# Changing a minibinder against a carboxypeptidase regulatory-like domain-containing protein

The target is a carboxypeptidase regulatory-like domain-containing protein from Nitrosomonadales.

Target sequence: MKRHCYQAIVLSILFSAMQFNSAMAAGKEPLSHKADIQFLSGGVGHDEVLSMRQFAKNFTLNLLFSEGVAGQAVTDVNVNIYDENSALVFRLKDSKPLLYVNLPAGTYTILANNNGAKLRHKVSISEGANQKVILNWKNEDLDSRTTTDVVAH

Starting binder: EKISFKELEEIFNYFFNEEILEYFKNNKAAFIVYSFEIYKFLKKENYGISLSDWIKLVNEALEKLD

In silico complex, binder last:
Amino acid sequence: MKRHCYQAIVLSILFSAMQFNSAMAAGKEPLSHKADIQFLSGGVGHDEVLSMRQFAKNFTLNLLFSEGVAGQAVTDVNVNIYDENSALVFRLKDSKPLLYVNLPAGTYTILANNNGAKLRHKVSISEGANQKVILNWKNEDLDSRTTTDVVAH
Amino acid sequence: EKISFKELEEIFNYFFNEEILEYFKNNKAAFIVYSFEIYKFLKKENYGISLSDWIKLVNEALEKLD
Repeated sequence: MKRHCYQAIVLSILFSAMQFNSAMAAGKEPLSHKADIQFLSGGVGHDEVLSMRQFAKNFTLNLLFSEGVAGQAVTDVNVNIYDENSALVFRLKDSKPLLYVNLPAGTYTILANNNGAKLRHKVSISEGANQKVILNWKNEDLDSRTTTDVVAH
Repeated sequence: EKISFKELEEIFNYFFNEEILEYFKNNKAAFIVYSFEIYKFLKKENYGISLSDWIKLVNEALEKLD
């Protein structure tokens, strides 16, 4: 990239940084998530898996979505997480196979839905914990889905 | 059009100056999430950035957030 392209990129980034700084001062984040709970979804492709795993311990909950005996990765997972009072505290549509969520200490119920195939899992989070959970759709669960799984690529 | 590591470092430091890093003090998860949003923005605009170079800068900044 030439020097003129560098200056244009910097100017574009400066506008984004000004919006970010203003949002921080006002307690708003116009370029980031509107949810109270921080999360990272990814893990499609070898490089992204390796990159995300470096930060797994910075989140209290690490979810892996998989299917079958071989444990192939699953995408397009709709995730709802409820606290112990059944209040919805986290929702994500079309999650990729790795989902890191920074939940506060507490007890939660995770509902994961892949094209109609649902899994439910209860988890307890301790302060500063790194809880790993593998959610696996078995063969009978796969028969209830409306689409074939193409995540293994 | 690949950005050099020095150019990428300058861009990173512009987004993550001392005031922004202070905002993320004691909230490493939020910092990591936001850094990936910036990476996705830069990649979407075809700036030719290296994920490994970006992650190196993120890790260096995380050491400052202790």

All structures and outcomes described here are computed predictions, plausible but unverified by measurement.

## Trial 1: F24->G/I32->M

The starting binder serves as the first working design. Its F24, in helix 2, rests against target F20, and its I32, in helix 3, contacts target F55, N58 and F59. With F24->G/I32->M, the predicted interface is far worse, and the pair is dropped.

The variant cannot be placed reliably on the target. Glycine removes an aromatic ring and tends to destabilize helices, while methionine replaces a compact branched side chain with a flexible one. Either could be responsible.

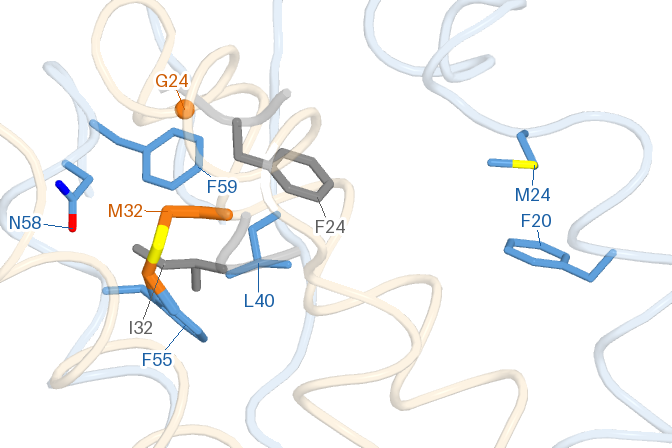
Binder changes F24->G/I32->M near target F20, M24, L40, F55, N58 and F59, with old side chains gray, new ones orange and target residues blue. Only one of the repeated predictions is pictured each time, with dashes for its possible hydrogen bonds; the text goes by what most predictions agree on, which may be fewer bonds.

## Trial 2: V58->M

Binder V58, in helix 4, lies against target F55. Introduced into this binder, V58->M is a predicted improvement for binding, and it enters the working design.

M58 has the same partner as the valine. The gain probably comes from fit, since a longer, flexible hydrophobic chain can adapt to the aromatic ring.

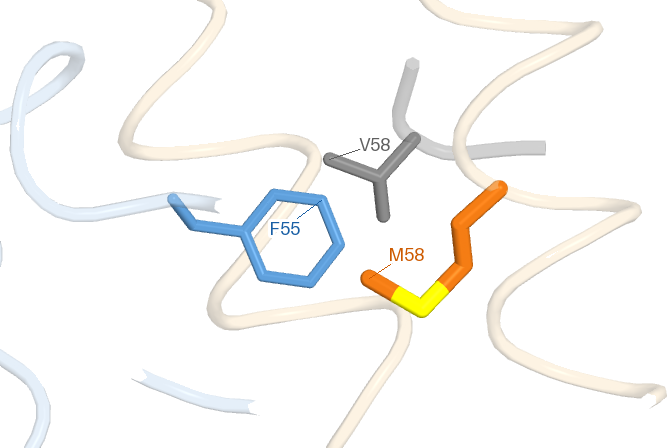
Binder change V58->M beside target F55.

## Trial 3: I32->Q/N59->V

Binder I32 contacts target F55, N58 and F59, while binder N59, in helix 4, hydrogen-bonds to target Q54. I32->Q/N59->V is expected to lower affinity sharply and is not kept.

No dependable binding arrangement emerges. Glutamine would bring a polar amide against two phenylalanines, and valine has no side-chain group for hydrogen bonding. Both are plausible costs, which this trial cannot separate.

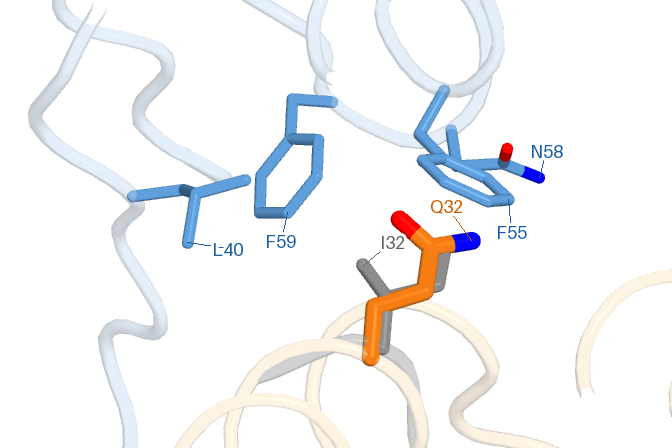
Binder change I32->Q with target L40, F55, N58 and F59.

## Trial 4: F15->Y/V33->T

Binder F15, in helix 1, touches target I13, and binder V33, in helix 3, touches target F59. With F15->Y/V33->T in place, the modelled binder underperforms the working design, which stands.

Y15 hydrogen-bonds to target S16 and the backbone of I13, and lies against S16 and A17. T33 only grazes target Q38, F39 and F59. Weaker hydrophobic packing at position 33 may outweigh the new hydrogen bonds, although the tyrosine could carry a cost too.

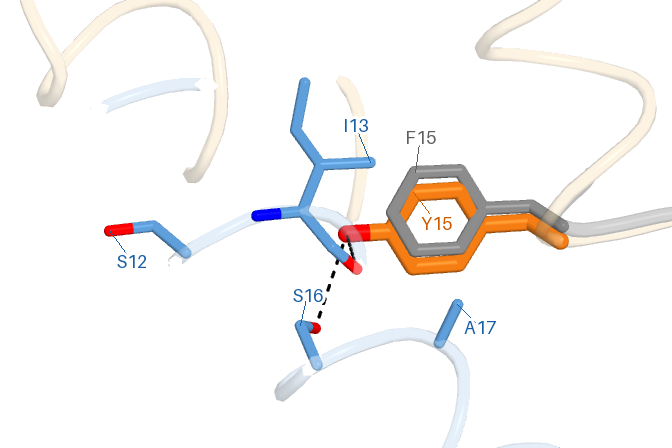
Binder change F15->Y with target S12, I13, S16 and A17.

## Trial 5: N17->P

Binder N17 sits in a loop and has no lasting contact with the target. Consider N17->P, which is predicted to leave binding about the same. It is not adopted.

P17 just brushes target N21. Proline restricts the backbone, but this loop seems to accept the restriction without benefiting from it.

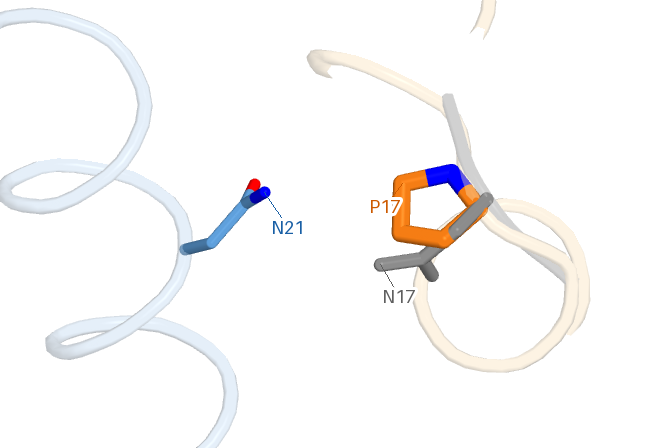
Binder change N17->P near target N21.

## Trial 6: I20->E

In the working design, I20 of helix 2 has no consistent target partner. The computed interface for I20->E is about as good as before, and isoleucine stays.

E20 also lacks a partner, but the binder shifts. Its E7 meets target V10, its Y14 hydrogen-bonds to target N21, and its Y34 meets target H33. Contacts that appear with a shift need not add up to a better design.

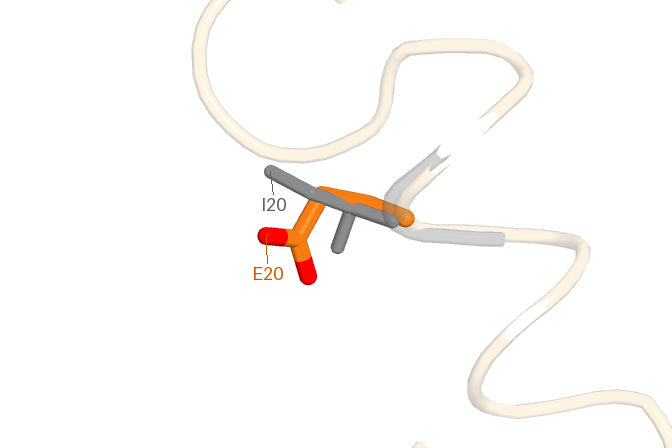
Binder change I20->E, with no target residue near enough to draw.

## Trial 7: F41->W/Y47->V

Binder F41, in helix 3, makes no sustained target contact, and binder Y47, in a loop, only skims target C5. Introduced together, F41->W/Y47->V is a neutral change for predicted binding and is set aside.

W41 reaches target S16, and V47 rests on target I9. This target helix may offer little reward for extra packing, or the two changes may offset each other.

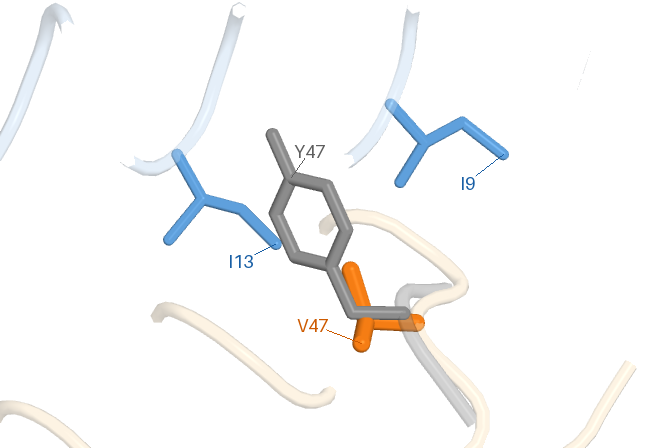
Binder change Y47->V with target I9 and I13.

## Trial 8: Y34->Q

Y34, in helix 3 of the working design, has no stable contact with the target. Y34->Q is expected to leave affinity essentially intact, and the tyrosine is retained.

Q34 lies against target F20. A polar amide beside an aromatic ring may bury too little hydrophobic surface to matter.

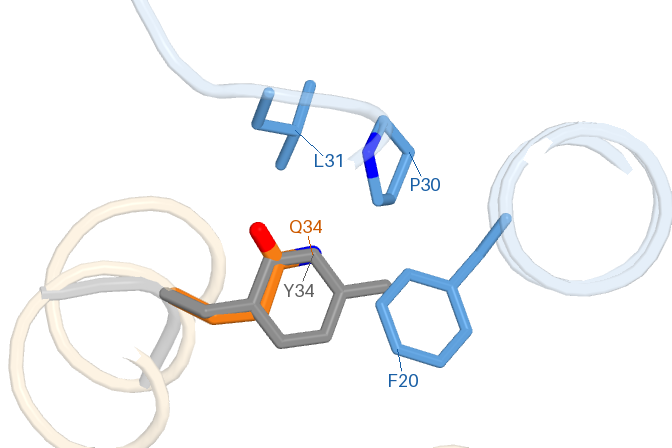
Binder change Y34->Q with target F20, P30 and L31.

## Trial 9: E37->Q/I55->A

Binder E37, in helix 3, has no regular target partner, while binder I55, in helix 4, contacts target S51 and F55. With E37->Q/I55->A in place, the binder is predicted to outbind the working design. Both changes are carried forward alongside M58.

Q37 lightly touches target H33. A55 keeps the contact with target F55, and binder L51 gains contacts with target E48 and S51. The small, helix-favoring alanine may let helix 4 settle better, or removing the charge at position 37 may help. Neither change can be credited alone.

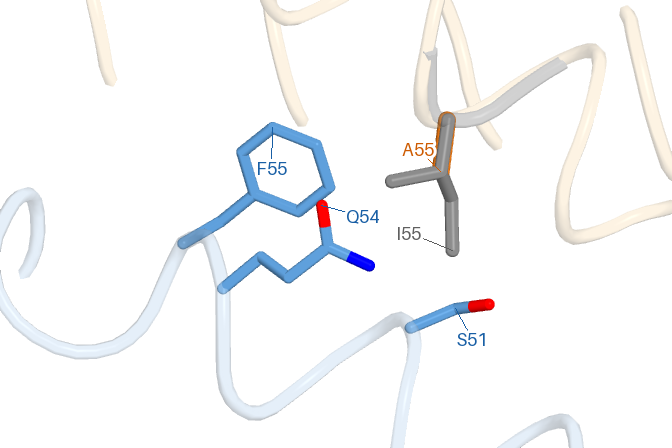
Binder change I55->A with target S51, Q54 and F55.

## Trial 10: V33->I

Binder V33 rests against target F59. Consider V33->I, which leaves computed binding much as it is and is not taken up.

I33 reaches target Q38 and F39 as well as F59. Binder N27 gains a hydrogen bond to target Q38, and binder F36 gains contacts with target S51 and M52. However, binder A29 loses target N102, and binder A30 loses target Q38. The extra carbon seems to redistribute packing without a net benefit.

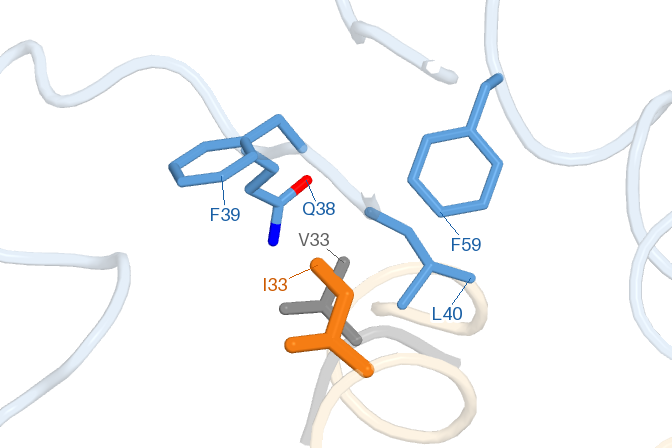
Binder change V33->I with target Q38, F39, L40 and F59.

## Trial 11: I32->V/N59->Q

Binder I32 touches target F55, N58 and F59. Binder N59 hydrogen-bonds to target Q54 and lies against target F55. The predicted interface for I32->V/N59->Q is roughly equal to that of the working design, which is unchanged.

V32 retains the isoleucine's partners. Q59 stays against target F55 but loses the hydrogen bond, and binder L51 loses target E48. This suggests that the bond to Q54 is dispensable when the packing around target F55 survives.

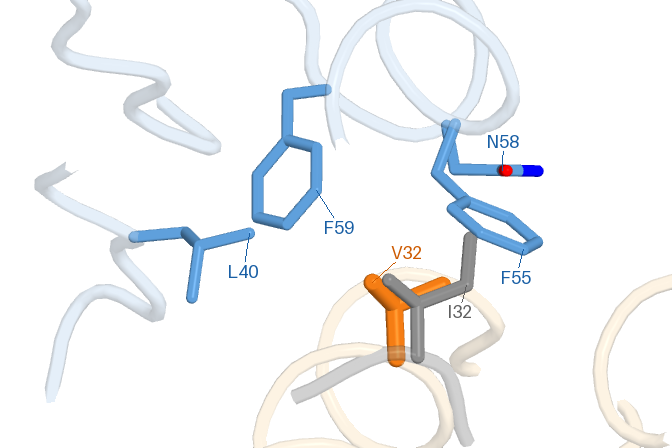
Binder change I32->V with target L40, F55, N58 and F59.

## Trial 12: N17->P/I32->V

Binder N17 has no persistent target contact, whereas binder I32 meets target F55, N58 and F59. In this binder, N17->P/I32->V is predicted to be neutral for binding, and neither change is kept.

P17 does not engage the target, and V32 preserves the contacts at its position. Binder L51 again loses target E48, a contact that therefore seems to contribute little by itself.

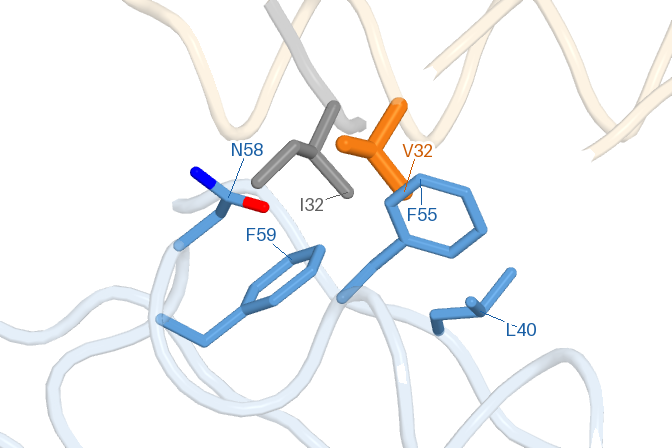
Binder change I32->V near target L40, F55, N58 and F59.

## Trial 13: V33->I/N59->Q

Binder V33 contacts target F59, and binder N59 touches target F55 while hydrogen-bonding to target Q54. V33->I/N59->Q is expected to have little effect on affinity, so the working design stands.

I33 adds target Q38 and F39, and Q59 keeps only target F55. Binder N27 hydrogen-bonds to target Q38 and binder F36 reaches target S51, while binder A29 and A30 lose target N102 and Q38, respectively. As in trial 10, gains and losses appear to balance.

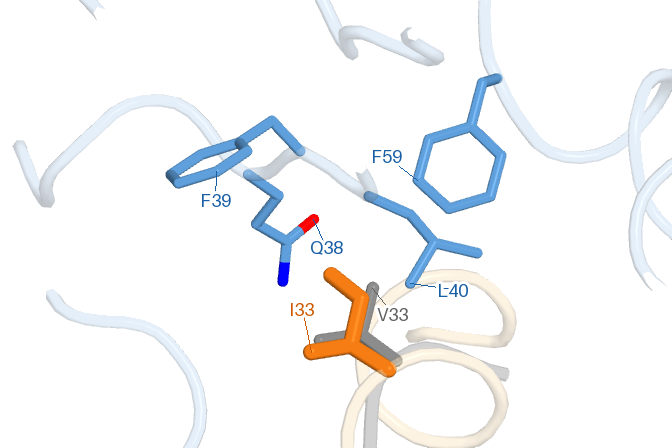
Binder change V33->I near target Q38, F39, L40 and F59.

## Trial 14: Y14->K

Binder Y14, in helix 1, makes only glancing contact with target L14. With Y14->K in place, the modelled binder appears to match the working design and does not replace it.

K14 lies against target L14 and makes a backbone hydrogen bond to target N21, while binder I20 and Y23 pick up target M24. The hydrocarbon portion of lysine can plausibly stand in for a ring that is so lightly engaged.

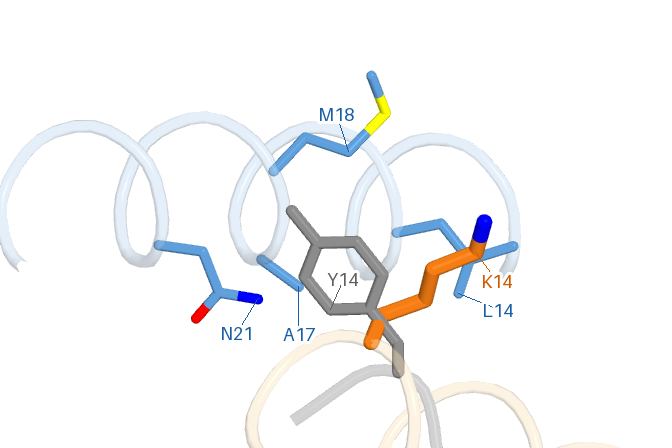
Binder change Y14->K with target L14, A17, M18 and N21.

## Trial 15: I32->V

Binder I32 sits against target F55, N58 and F59. Consider I32->V on its own, which leaves predicted binding nearly unaltered. Isoleucine remains.

V32 holds the same partners, and binder K28 gains a contact with target N58. Valine and isoleucine are both hydrophobic and branched at the beta carbon, next to the backbone. That shared character may matter more here than their difference in length.

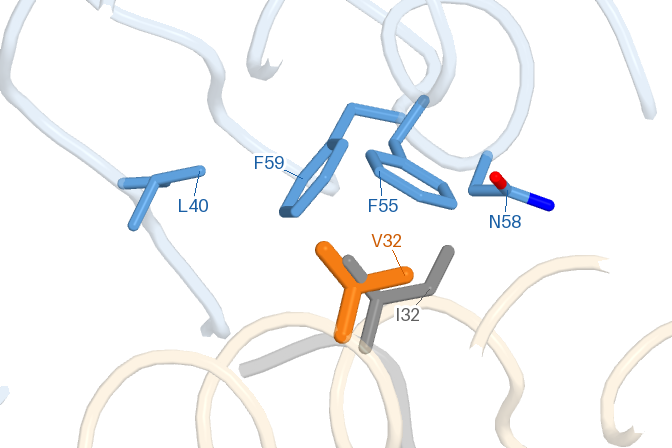
Binder change I32->V beside target L40, F55, N58 and F59.

## Trial 16: K25->R

Binder K25, in helix 2, has no firm contact with the target. The computed interface for K25->R is on a par with that of the working design, which keeps its lysine.

R25 finds no partner either. Exchanging one positive side chain for another outside the contact surface presumably alters little that the target encounters.

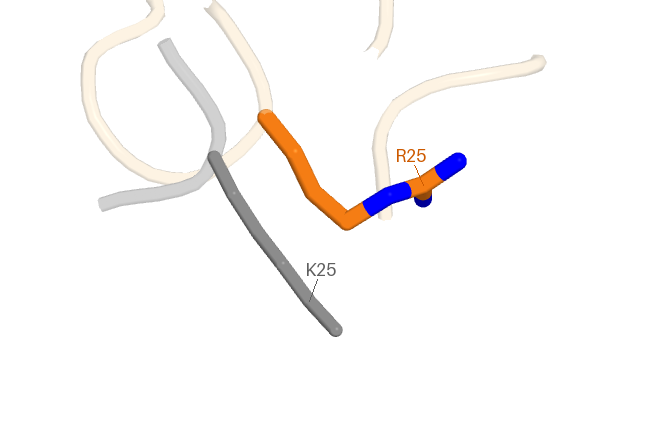
Binder change K25->R, with no target residue close enough to show.

## Trial 17: K40->A

Binder K40, in helix 3, just reaches target S41. Introduced into this binder, K40->A is a neutral change for modelled binding and is not carried forward.

The binder shifts, placing its A40 against target F20 and its F41 against target I9. The lysine's length and charge seem unnecessary, although the movement makes the local effect hard to judge.

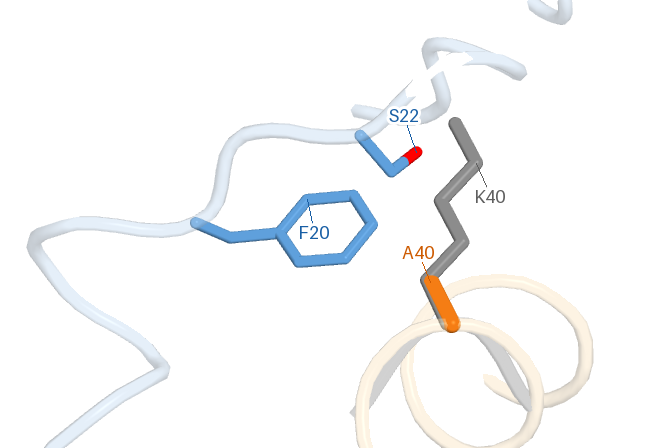
Binder change K40->A with target F20 and S22.

## Trial 18: V33->L/M58->W

Binder V33 and M58 lie against target F59 and F55, respectively. V33->L/M58->W is expected to lower affinity greatly, and the pair is discarded.

The modelled complex is too uncertain for contacts to be read. Both replacements are hydrophobic, so shape is a likely cause: leucine branches farther from the backbone than valine, and tryptophan is much bulkier and more rigid than methionine. Either or both might crowd the target's rings.

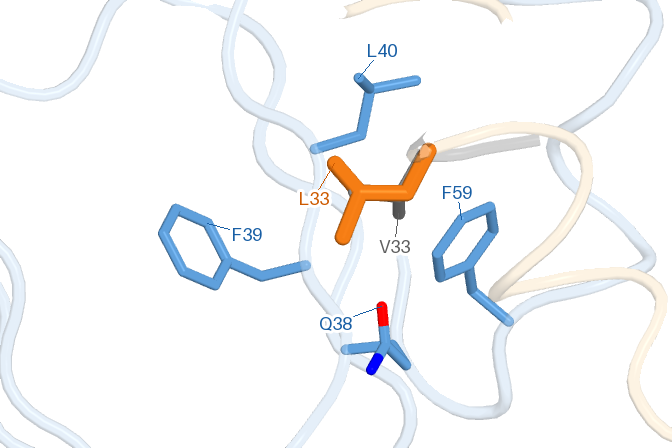
Binder change V33->L with target Q38, F39, L40 and F59.

## Trial 19: V33->T

Binder V33 touches target F59, and threonine exchanges one of its methyl groups for a hydroxyl. With V33->T in place, the binder is predicted to underperform the working design, so valine stays.

T33 hydrogen-bonds to the backbone of target F39 but no longer packs against target F59. Because the size hardly differs, polarity is the likely cause: the new bond may not repay the lost packing and the cost of taking a hydroxyl out of water. This change could also account for the setback in trial 4.

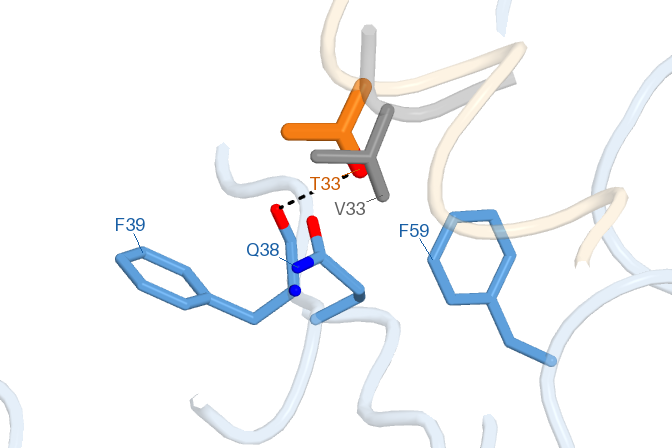
Binder change V33->T with target Q38, F39 and F59.

## The resulting design

The best design overall carries E37->Q/I55->A/V58->M, from trials 2 and 9. It is predicted to bind far better than the starting binder, and its interface is modelled with confidence.

Final binder: EKISFKELEEIFNYFFNEEILEYFKNNKAAFIVYSFQIYKFLKKENYGISLSDWAKLMNEALEKLD

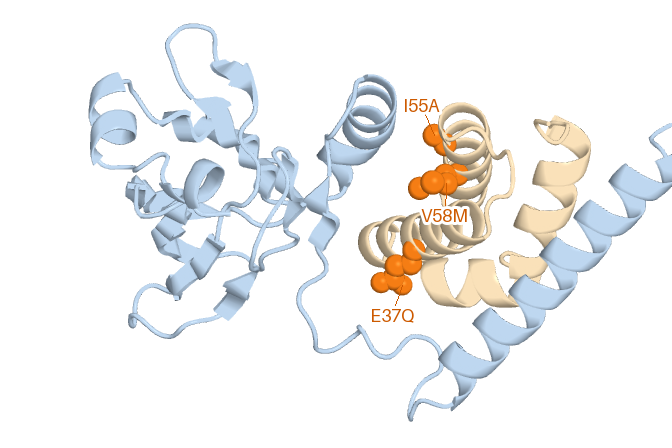
The whole final complex, with the target pale blue, the binder pale orange and the side chains of E37->Q/I55->A/V58->M as orange spheres.

## What this target wants from a binder

The predictions favor well-fitted hydrophobic packing around target F55 and F59, supplied by binder helices 3 and 4. Binder I32, F36, A55, M58, N59 and L62 surround target F55, while binder A29, I32 and V33 cover target F59. Binder L51 extends the interface to target D47, E48 and S51. Of these binder residues, A29, F36, L51 and L62 are never varied, so their importance is inferred only from contacts.

At binder positions 32 and 33, the predictions favor the beta-branched hydrophobic residues valine and isoleucine about equally. They prefer methionine to valine at 58, and favor alanine at 55 together with glutamine at 37. Position 59 accepts glutamine as well as asparagine in the pairs tried, even without the hydrogen bond to target Q54. The changes tried at binder positions 14, 17, 20, 25, 34, 40, 41 and 47 make little predicted difference.

The clearest single change to avoid is polar threonine at binder position 33. The largest predicted losses come from F24->G/I32->M, I32->Q/N59->V and V33->L/M58->W. No member of these pairs can be blamed alone, but each pair removes a beta-branched hydrophobic residue beside target F59. The predictions favor preserving that close nonpolar fit over trading it for a hydrogen bond or more bulk.